Designing a minibinder against the protease Prp

The target is the ribosomal processing cysteine protease Prp from Synergistales, or possibly one domain of it.

Target sequence: MTEISVGLKDGKKVALVAAGHTGFSGRGSDVVCAGVSALVQALFYGFQEVLKEKGLRSAIDGEKTKMSLDWSACPSQAGDVIAETVIGSLKEIARVYPDHVRILEVHVNELDF

Starting binder sequence: MEDEEEISEEIFEFLKAFRRKVKEVIEEIEENGEEEDEEVRPLYYILKKILKAIEEAIEEYERRRA

Predicted complex (target, then binder):
Amino acid sequence: MTEISVGLKDGKKVALVAAGHTGFSGRGSDVVCAGVSALVQALFYGFQEVLKEKGLRSAIDGEKTKMSLDWSACPSQAGDVIAETVIGSLKEIARVYPDHVRILEVHVNELDF
Amino acid sequence: MEDEEEISEEIFEFLKAFRRKVKEVIEEIEENGEEEDEEVRPLYYILKKILKAIEEAIEEYERRRA
Repeated sequence: MTEISVGLKDGKKVALVAAGHTGFSGRGSDVVCAGVSALVQALFYGFQEVLKEKGLRSAIDGEKTKMSLDWSACPSQAGDVIAETVIGSLKEIARVYPDHVRILEVHVNELDF
Repeated sequence: MEDEEEISEEIFEFLKAFRRKVKEVIEEIEENGEEEDEEVRPLYYILKKILKAIEEAIEEYERRRA
């Protein structure tokens, strides 16, 4: 089970935490996890390499299998488009694979970075 | 006007990177012959749909720049 927590502030998506990876099938779970990972990586790339946001906060914790990105300090229109595009794509995967991916939207102050 | 052009270029650069990431997963599925696997097939179709949307957005941007 991969849990994706989207942080909201003032009705806008401003952070994301992706935690865990699970598999009940070695074949199927590996590919779904790869797809989720690729989309999360695209989100990181958009903020870090394309926008190059200076106030961006990011972390990767290999021991907890957790990746987090916080763009709340650097709001931008391009950032909003990037976030909505990637998170919308993640929601499509979660809809079809509810046993592999779960998405929660919570206030950013409730996120466990 | 300059702000809108700058935002469009940032989105275009992102879409090219997003296309690459999506293509990498699609190609891995195809190389392994997994596109017909019952657990993988829904993901394969989701990614193909996303890729098509990305490619259409990229083509529209390129058309407007020409």

All structures and outcomes here are computed predictions, and none has been tested by experiment.

1. Problem: The starting design is the current lead, and its Lys49, in helix 2, just grazes target Glu92. Does Lys49Leu leave predicted binding unchanged? Solution: No, it drops sharply. Leucine makes no lasting target contact. Losing a positive charge near a glutamate may matter, but so faint a contact does not explain so large a fall.

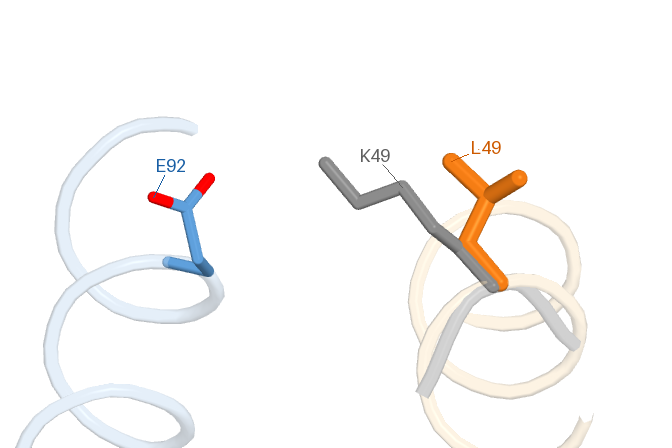
Lys49Leu beside target Glu92, with the old side chain gray, the new one orange and target residues blue. Dashes in these pictures mark polar contacts in a single prediction; only those that persist from model to model count as bonds in the text.

2. Problem: Binder Glu10 touches target Leu51 and Ala78, while binder Lys21 hydrogen-bonds to Gln41 and touches Ala42. Binder Leu43 nestles among target Val31, Val32, Ile93 and Tyr97. Is any binding benefit predicted from Glu10Asp, Lys21Pro and Leu43Glu? Solution: None. They are a severe liability, and the complex cannot be modelled reliably. Proline could disrupt helix 1 and glutamate brings charge to a hydrophobic patch, though neither effect is isolated.

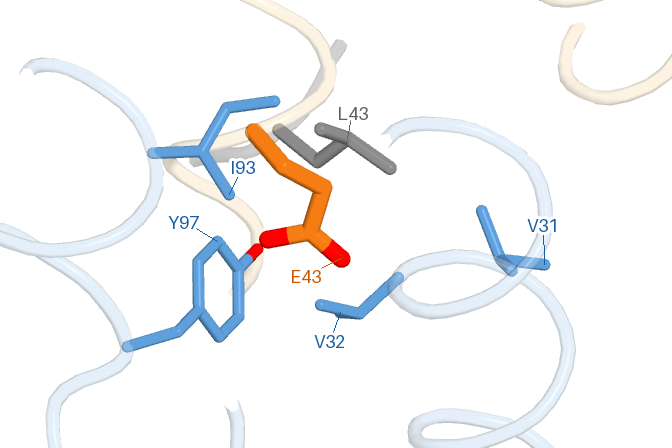
Leu43Glu overlaid on the earlier pose, with target Val31, Val32, Ile93 and Tyr97.

3. Problem: Binder Phe14, in helix 1, lies against target Ala42, Gly46, Ile82 and Val86. Is Phe14Arg a neutral change for predicted binding? Solution: No, it is highly detrimental, and no dependable pose emerges. This nonpolar pocket probably suits an aromatic ring much better than a charged side chain.

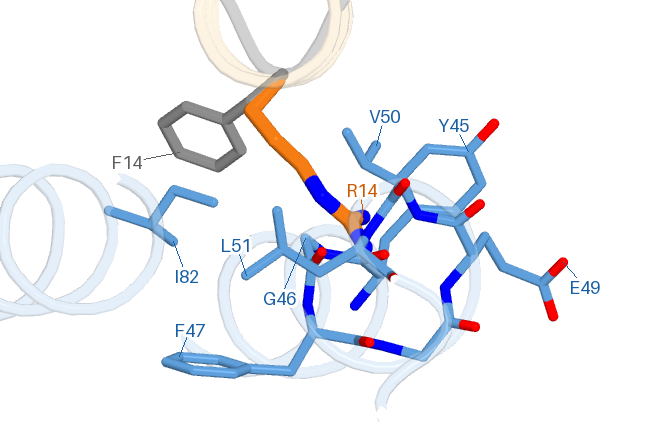
Phe14Arg overlaid on the earlier pose, near target Gly46, Val50, Leu51 and Ile82.

4. Problem: Binder Glu34, in the loop between the helices, brushes target Arg27 and Val31. Does Glu34Ala leave modelled binding unchanged? Solution: No, it goes down. Alanine has no persistent contact with the target. The glutamate may offer a loose attraction to Arg27 that a methyl group cannot supply.

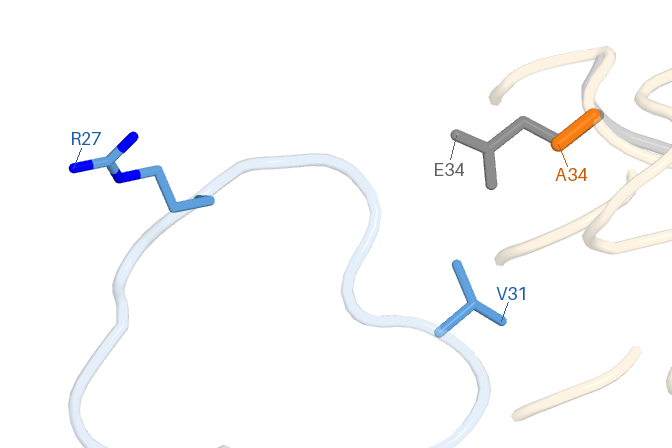
Glu34Ala with target Arg27 and Val31.

5. Problem: Binder Phe14 fills its nonpolar pocket, binder Val25 rests on target Gly35, and binder Glu39 hydrogen-bonds with target Gly28 and, through its backbone, Tyr97. Is any binding benefit expected from Phe14Arg, Val25Ala and Glu39Gln? Solution: None. The variant fares far worse, and its placement is uncertain. Phe14Arg does as much alone, so little can be learned about the other mutations.

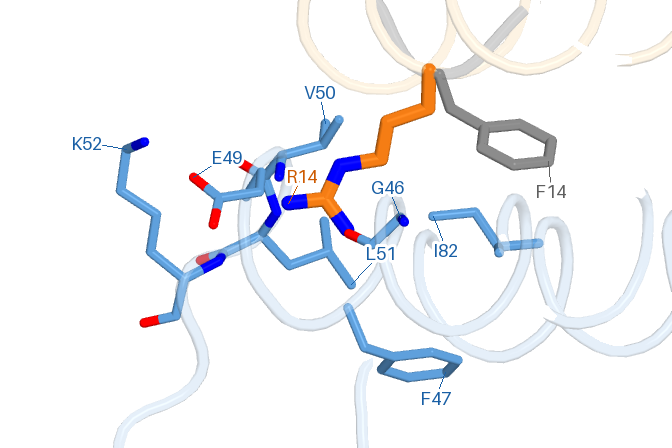
Phe14Arg overlaid on the earlier pose, near target Gly46, Val50, Leu51 and Ile82.

6. Problem: Binder Val25, in helix 1, sits against target Gly35. Is Val25Leu neutral as far as predicted binding goes? Solution: No, it is strongly detrimental. Leucine keeps Gly35 and reaches target Ala38, and binder Phe14 gains Val50. However, Phe14 loses Ala42, binder Glu10 loses Ala78, and binder Lys21 no longer hydrogen-bonds to Gln41. The longer side chain seems to nudge the whole helix out of position.

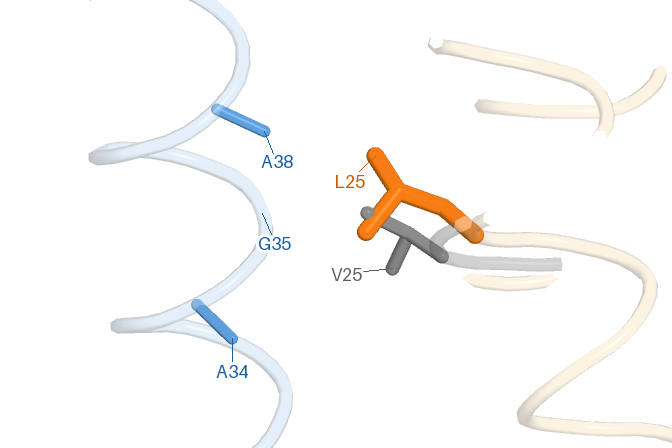
Val25Leu with target Ala34, Gly35 and Ala38.

7. Problem: Binder Ile7 touches target Gln77 and Ala78, binder Glu10 touches Leu51 and Ala78, and binder Asp37 forms a salt bridge with Arg27. Do Ile7Thr, Glu10Asp and Asp37Gln leave predicted binding unchanged? Solution: Yes, essentially, and the current lead stays. Threonine keeps isoleucine's partners and aspartate keeps Leu51, but the salt bridge disappears and binder Glu39 stops resting against target Gly28. These peripheral positions appear forgiving.

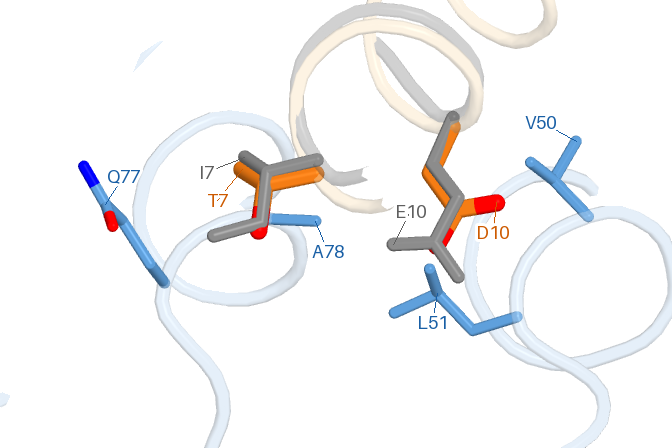
Glu10Asp and Ile7Thr with target Val50, Leu51, Gln77 and Ala78.

8. Problem: Binder Ala17, in helix 1, touches target Tyr45. Is there any binding benefit from Ala17Phe? Solution: Yes, a predicted benefit, and this variant becomes the current lead. The ring meets both Tyr45 and Ala42 of the target, probably covering nonpolar surface that alanine leaves open. Binder Glu10 gains contact with target Val50 and binder Lys21 with Gln41, while Phe14 draws away from target Gly46 and Glu39 no longer rests against Gly28.

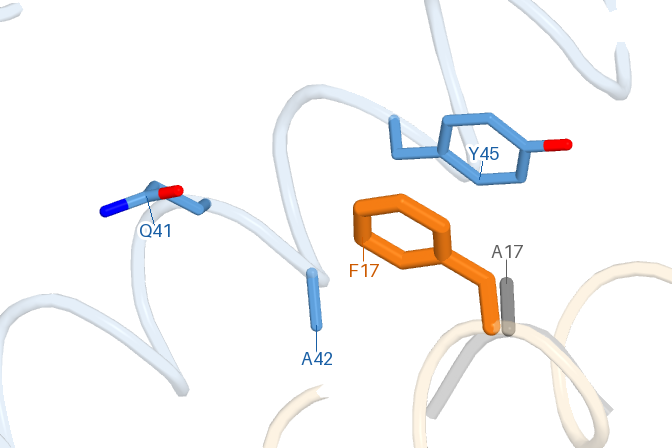
Ala17Phe with target Gln41, Ala42 and Tyr45.

9. Problem: Binder Glu10 now touches target Val50 and Leu51, binder Phe18 touches Leu39, Ala42 and Thr85, and binder Leu43 occupies the patch by Val31 and Tyr97. Are Glu10Leu, Phe18Trp and Leu43His neutral for modelled binding? Solution: No, they are very detrimental, leaving no trustworthy pose. Tryptophan may be too bulky or histidine too polar, but their effects cannot be separated.

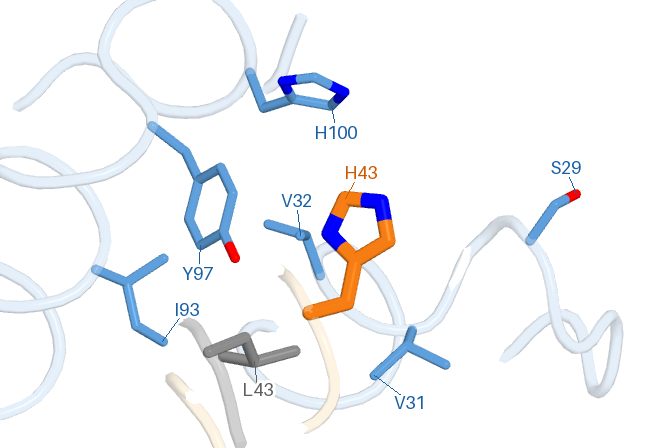
Leu43His with target Val31, Val32, Ile93 and Tyr97.

10. Problem: Binder Ile11 lies on target Ala78 and Val81, binder Lys21 touches Ala38 and hydrogen-bonds to Gln41, and binder Pro42 meets Val96 and Tyr97. Do Ile11Lys, Lys21Ser and Pro42Val leave predicted binding unchanged? Solution: No, it falls steeply, and the binder cannot be placed with confidence. Charge on a nonpolar surface, a serine too short to reach Gln41 and an altered start to helix 2 could each contribute.

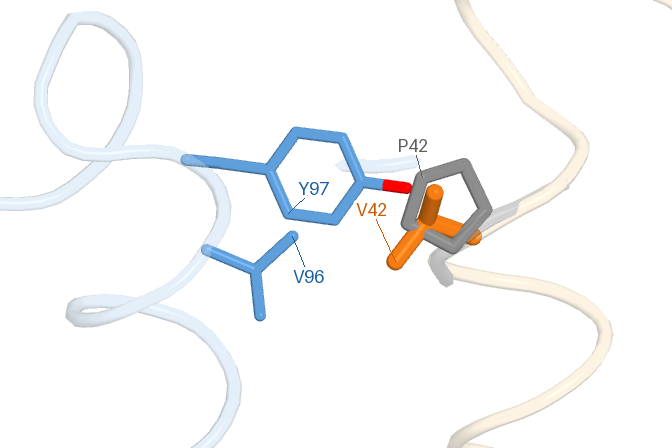
Pro42Val with target Val96 and Tyr97.

11. Problem: Binder Phe14 now contacts target Ala42, Ile82, Thr85 and Val86, binder Lys21 bonds to Gln41, and binder Glu28 skims Ala34. Is any binding benefit predicted from Phe14Val, Lys21Ile and Glu28Met? Solution: None. They are a major liability, with no reliable model of the complex. Valine probably underfills the pocket, and isoleucine's side chain cannot hydrogen-bond, though neither is tested alone.

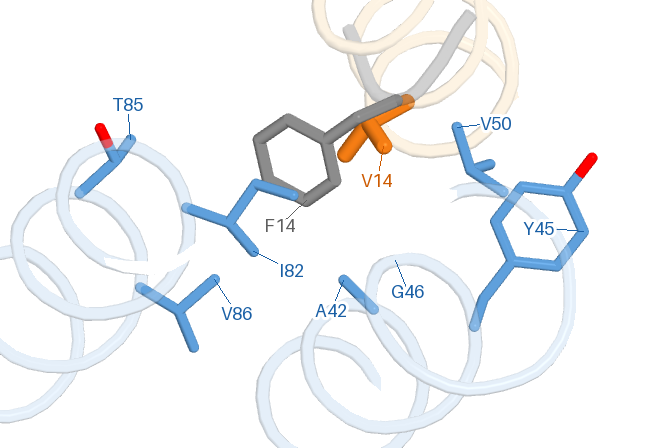
Phe14Val with target Ala42, Ile82, Thr85 and Val86.

12. Problem: Binder Ile11 touches target Ala78 and Val81, and binder Phe18 touches Leu39, Ala42 and Thr85. The binder's own Tyr45, in helix 2, has no lasting target contact. Are Ile11Val, Phe18Leu and Tyr45Leu neutral for predicted binding? Solution: No, they are beneficial, and all join Ala17Phe in the current lead. Val11 keeps the same partners, Leu18 keeps only Ala42, and Leu45 stays clear of the target. Binder Lys21 loses its packing against Gln41 but retains the hydrogen bond. Smaller side chains may let the helices settle better, but the contacts do not explain the gain, and no single mutation can take the credit.

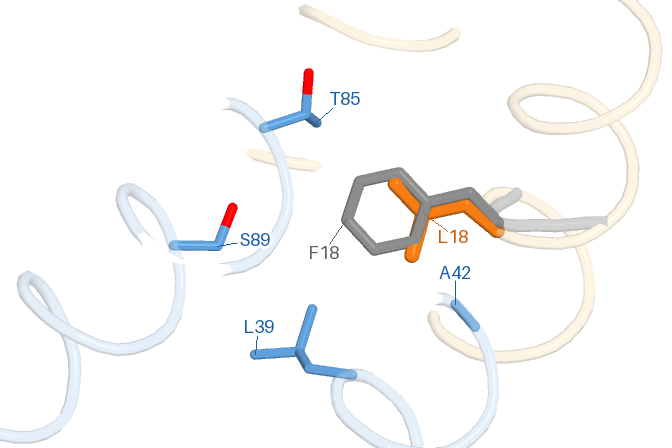
Phe18Leu with target Leu39, Ala42, Thr85 and Ser89.

13. Problem: Binder Glu4 has no regular target partner, binder Glu13 touches target Val50, and binder Leu43 sits among Val31, Val32, Ile93 and Tyr97. Do Glu4Asp, Glu13Asp and Leu43Ser leave expected binding unchanged? Solution: No, it goes far down, and no convincing pose is found. The aspartates preserve charge, so the likeliest cause is the small, polar serine vacating the hydrophobic patch.

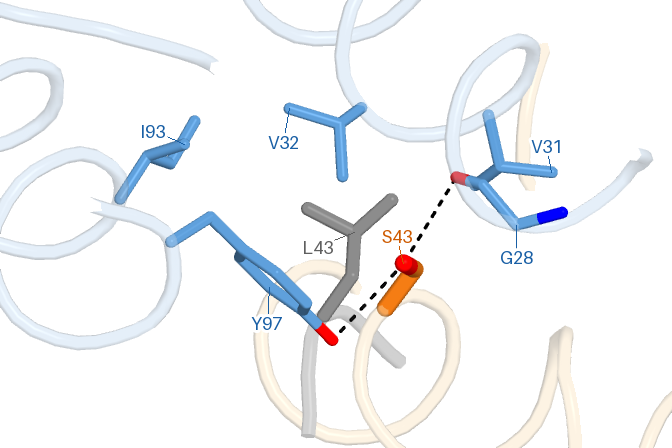
Leu43Ser with target Val31, Val32, Ile93 and Tyr97.

14. Problem: Binder Phe14 lies against target Ala42, Ile82, Thr85 and Val86. Is any binding benefit predicted from Phe14Met? Solution: None. It is a serious liability. Methionine keeps Ile82 but turns toward target Gly46, Val50 and Leu51, leaving the other partners behind. Hydrophobicity alone seems insufficient, and the pocket probably needs the ring's broad, rigid shape.

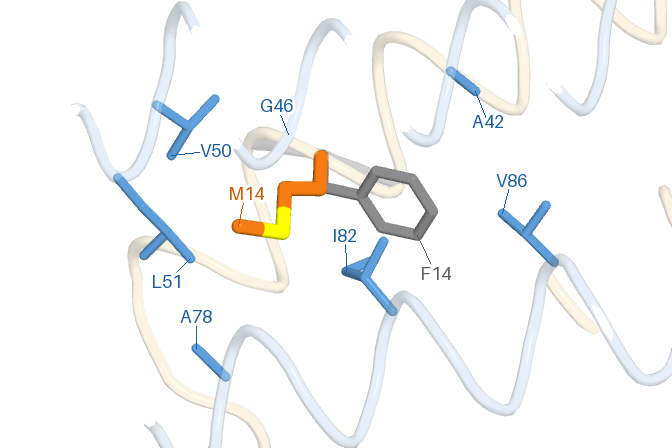
Phe14Met with target Ala42, Gly46, Val50, Leu51, Ile82 and Val86.

15. Problem: Binder Glu28 grazes target Val31 and Ala34. In helix 2, binder Ile46 touches target Glu92, Ile93 and Val96, and binder Ile50 touches Ser89. Are Glu28Phe, Ile46Pro and Ile50Thr neutral for predicted binding? Solution: No, they are severely detrimental, and the pose becomes unreliable. Proline may distort helix 2 while removing nonpolar contact, though the other mutations could share the blame.

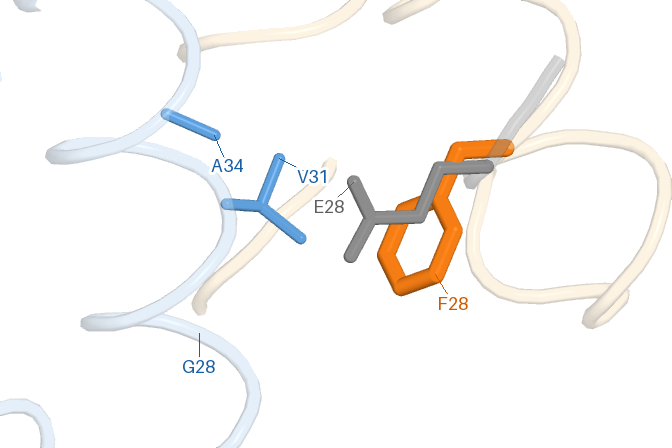
Glu28Phe with target Gly28, Val31 and Ala34.

16. Problem: Binder Phe14 occupies the pocket by target Ile82 and Val86, while binder Asn32 and Glu36 make no stable target contact. Do Phe14Met, Asn32Lys and Glu36Asn leave modelled binding unchanged? Solution: No, it drops greatly. Methionine again shifts toward target Gly46, Val50 and Leu51, this time also reaching Ala78. Binder Lys32 only brushes target Ser29, and Asn36 finds no partner. Neither apparently makes up for the missing ring.

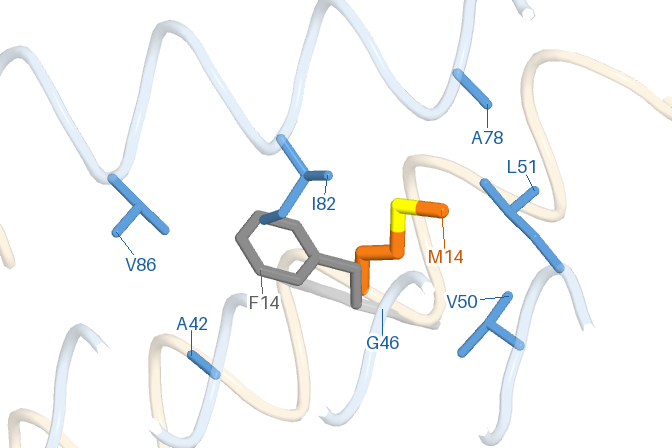
Phe14Met with target Gly46, Val50, Leu51, Ala78 and Ile82.

17. Problem: Binder Glu4 stays off the target, binder Phe17 touches target Ala42 and Tyr45, and binder Ile46 touches Glu92, Ile93 and Val96. Is any binding benefit expected from Glu4Phe, Phe17His and Ile46Phe? Solution: None. Together they are a large liability. Phe4 grazes target Gln77, His17 keeps the same partners, and Phe46 trades Val96 for Ser89. Binder Ile50 loses Ser89, Leu18 loses Ala42, and Glu10 loses Val50. The ring at 46 may crowd the interface, although the more polar histidine could also contribute.

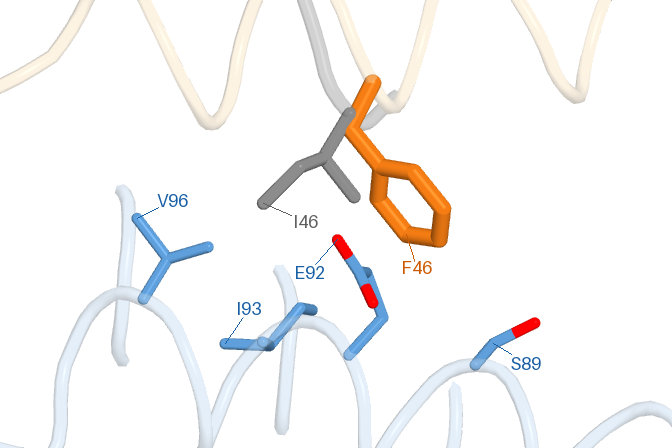
Ile46Phe with target Ser89, Glu92, Ile93 and Val96.

The best design overall is variant 12, carrying Ile11Val, Ala17Phe, Phe18Leu and Tyr45Leu. It is predicted to bind far better than the start, and its interface is modelled with confidence.

Final binder sequence: MEDEEEISEEVFEFLKFLRRKVKEVIEEIEENGEEEDEEVRPLYLILKKILKAIEEAIEEYERRRA

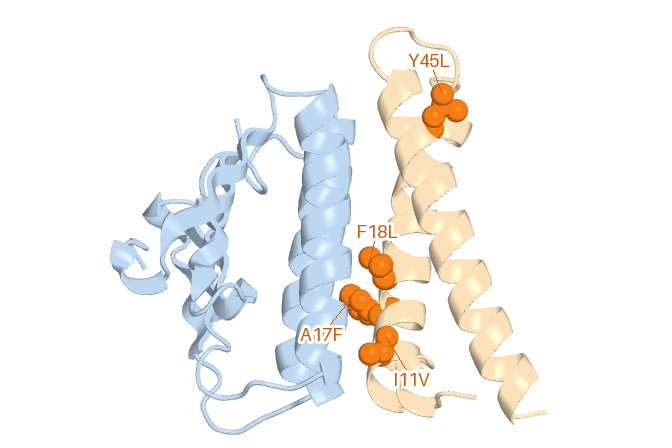
The final complex, with the target pale blue, the binder pale orange and side chains that differ from the start as orange spheres.

For this target, the predictions favor two binder helices presenting closely fitted nonpolar side chains. Helix 1 does best with phenylalanine at 14, against target Ala42, Ile82, Thr85 and Val86, and another at 17, against target Tyr45. Around them, the favored design has compact valines at 11 and 25, leucine at 18, and Lys21 hydrogen-bonding to target Gln41. In helix 2, it keeps Leu43 among target Val31, Val32, Ile93 and Tyr97, supported by binder Pro42, Ile46 and Ile50, although these positions are only ever changed alongside others.

The predictions argue against arginine or methionine at binder position 14 and extra bulk at 25. Less directly, they disfavor polar residues at 43 and new prolines within the helices. Binder positions 7, 10 and 37 appear to tolerate some change, but a faint contact is no guarantee of freedom: the predictions favor keeping both Glu34 and Lys49.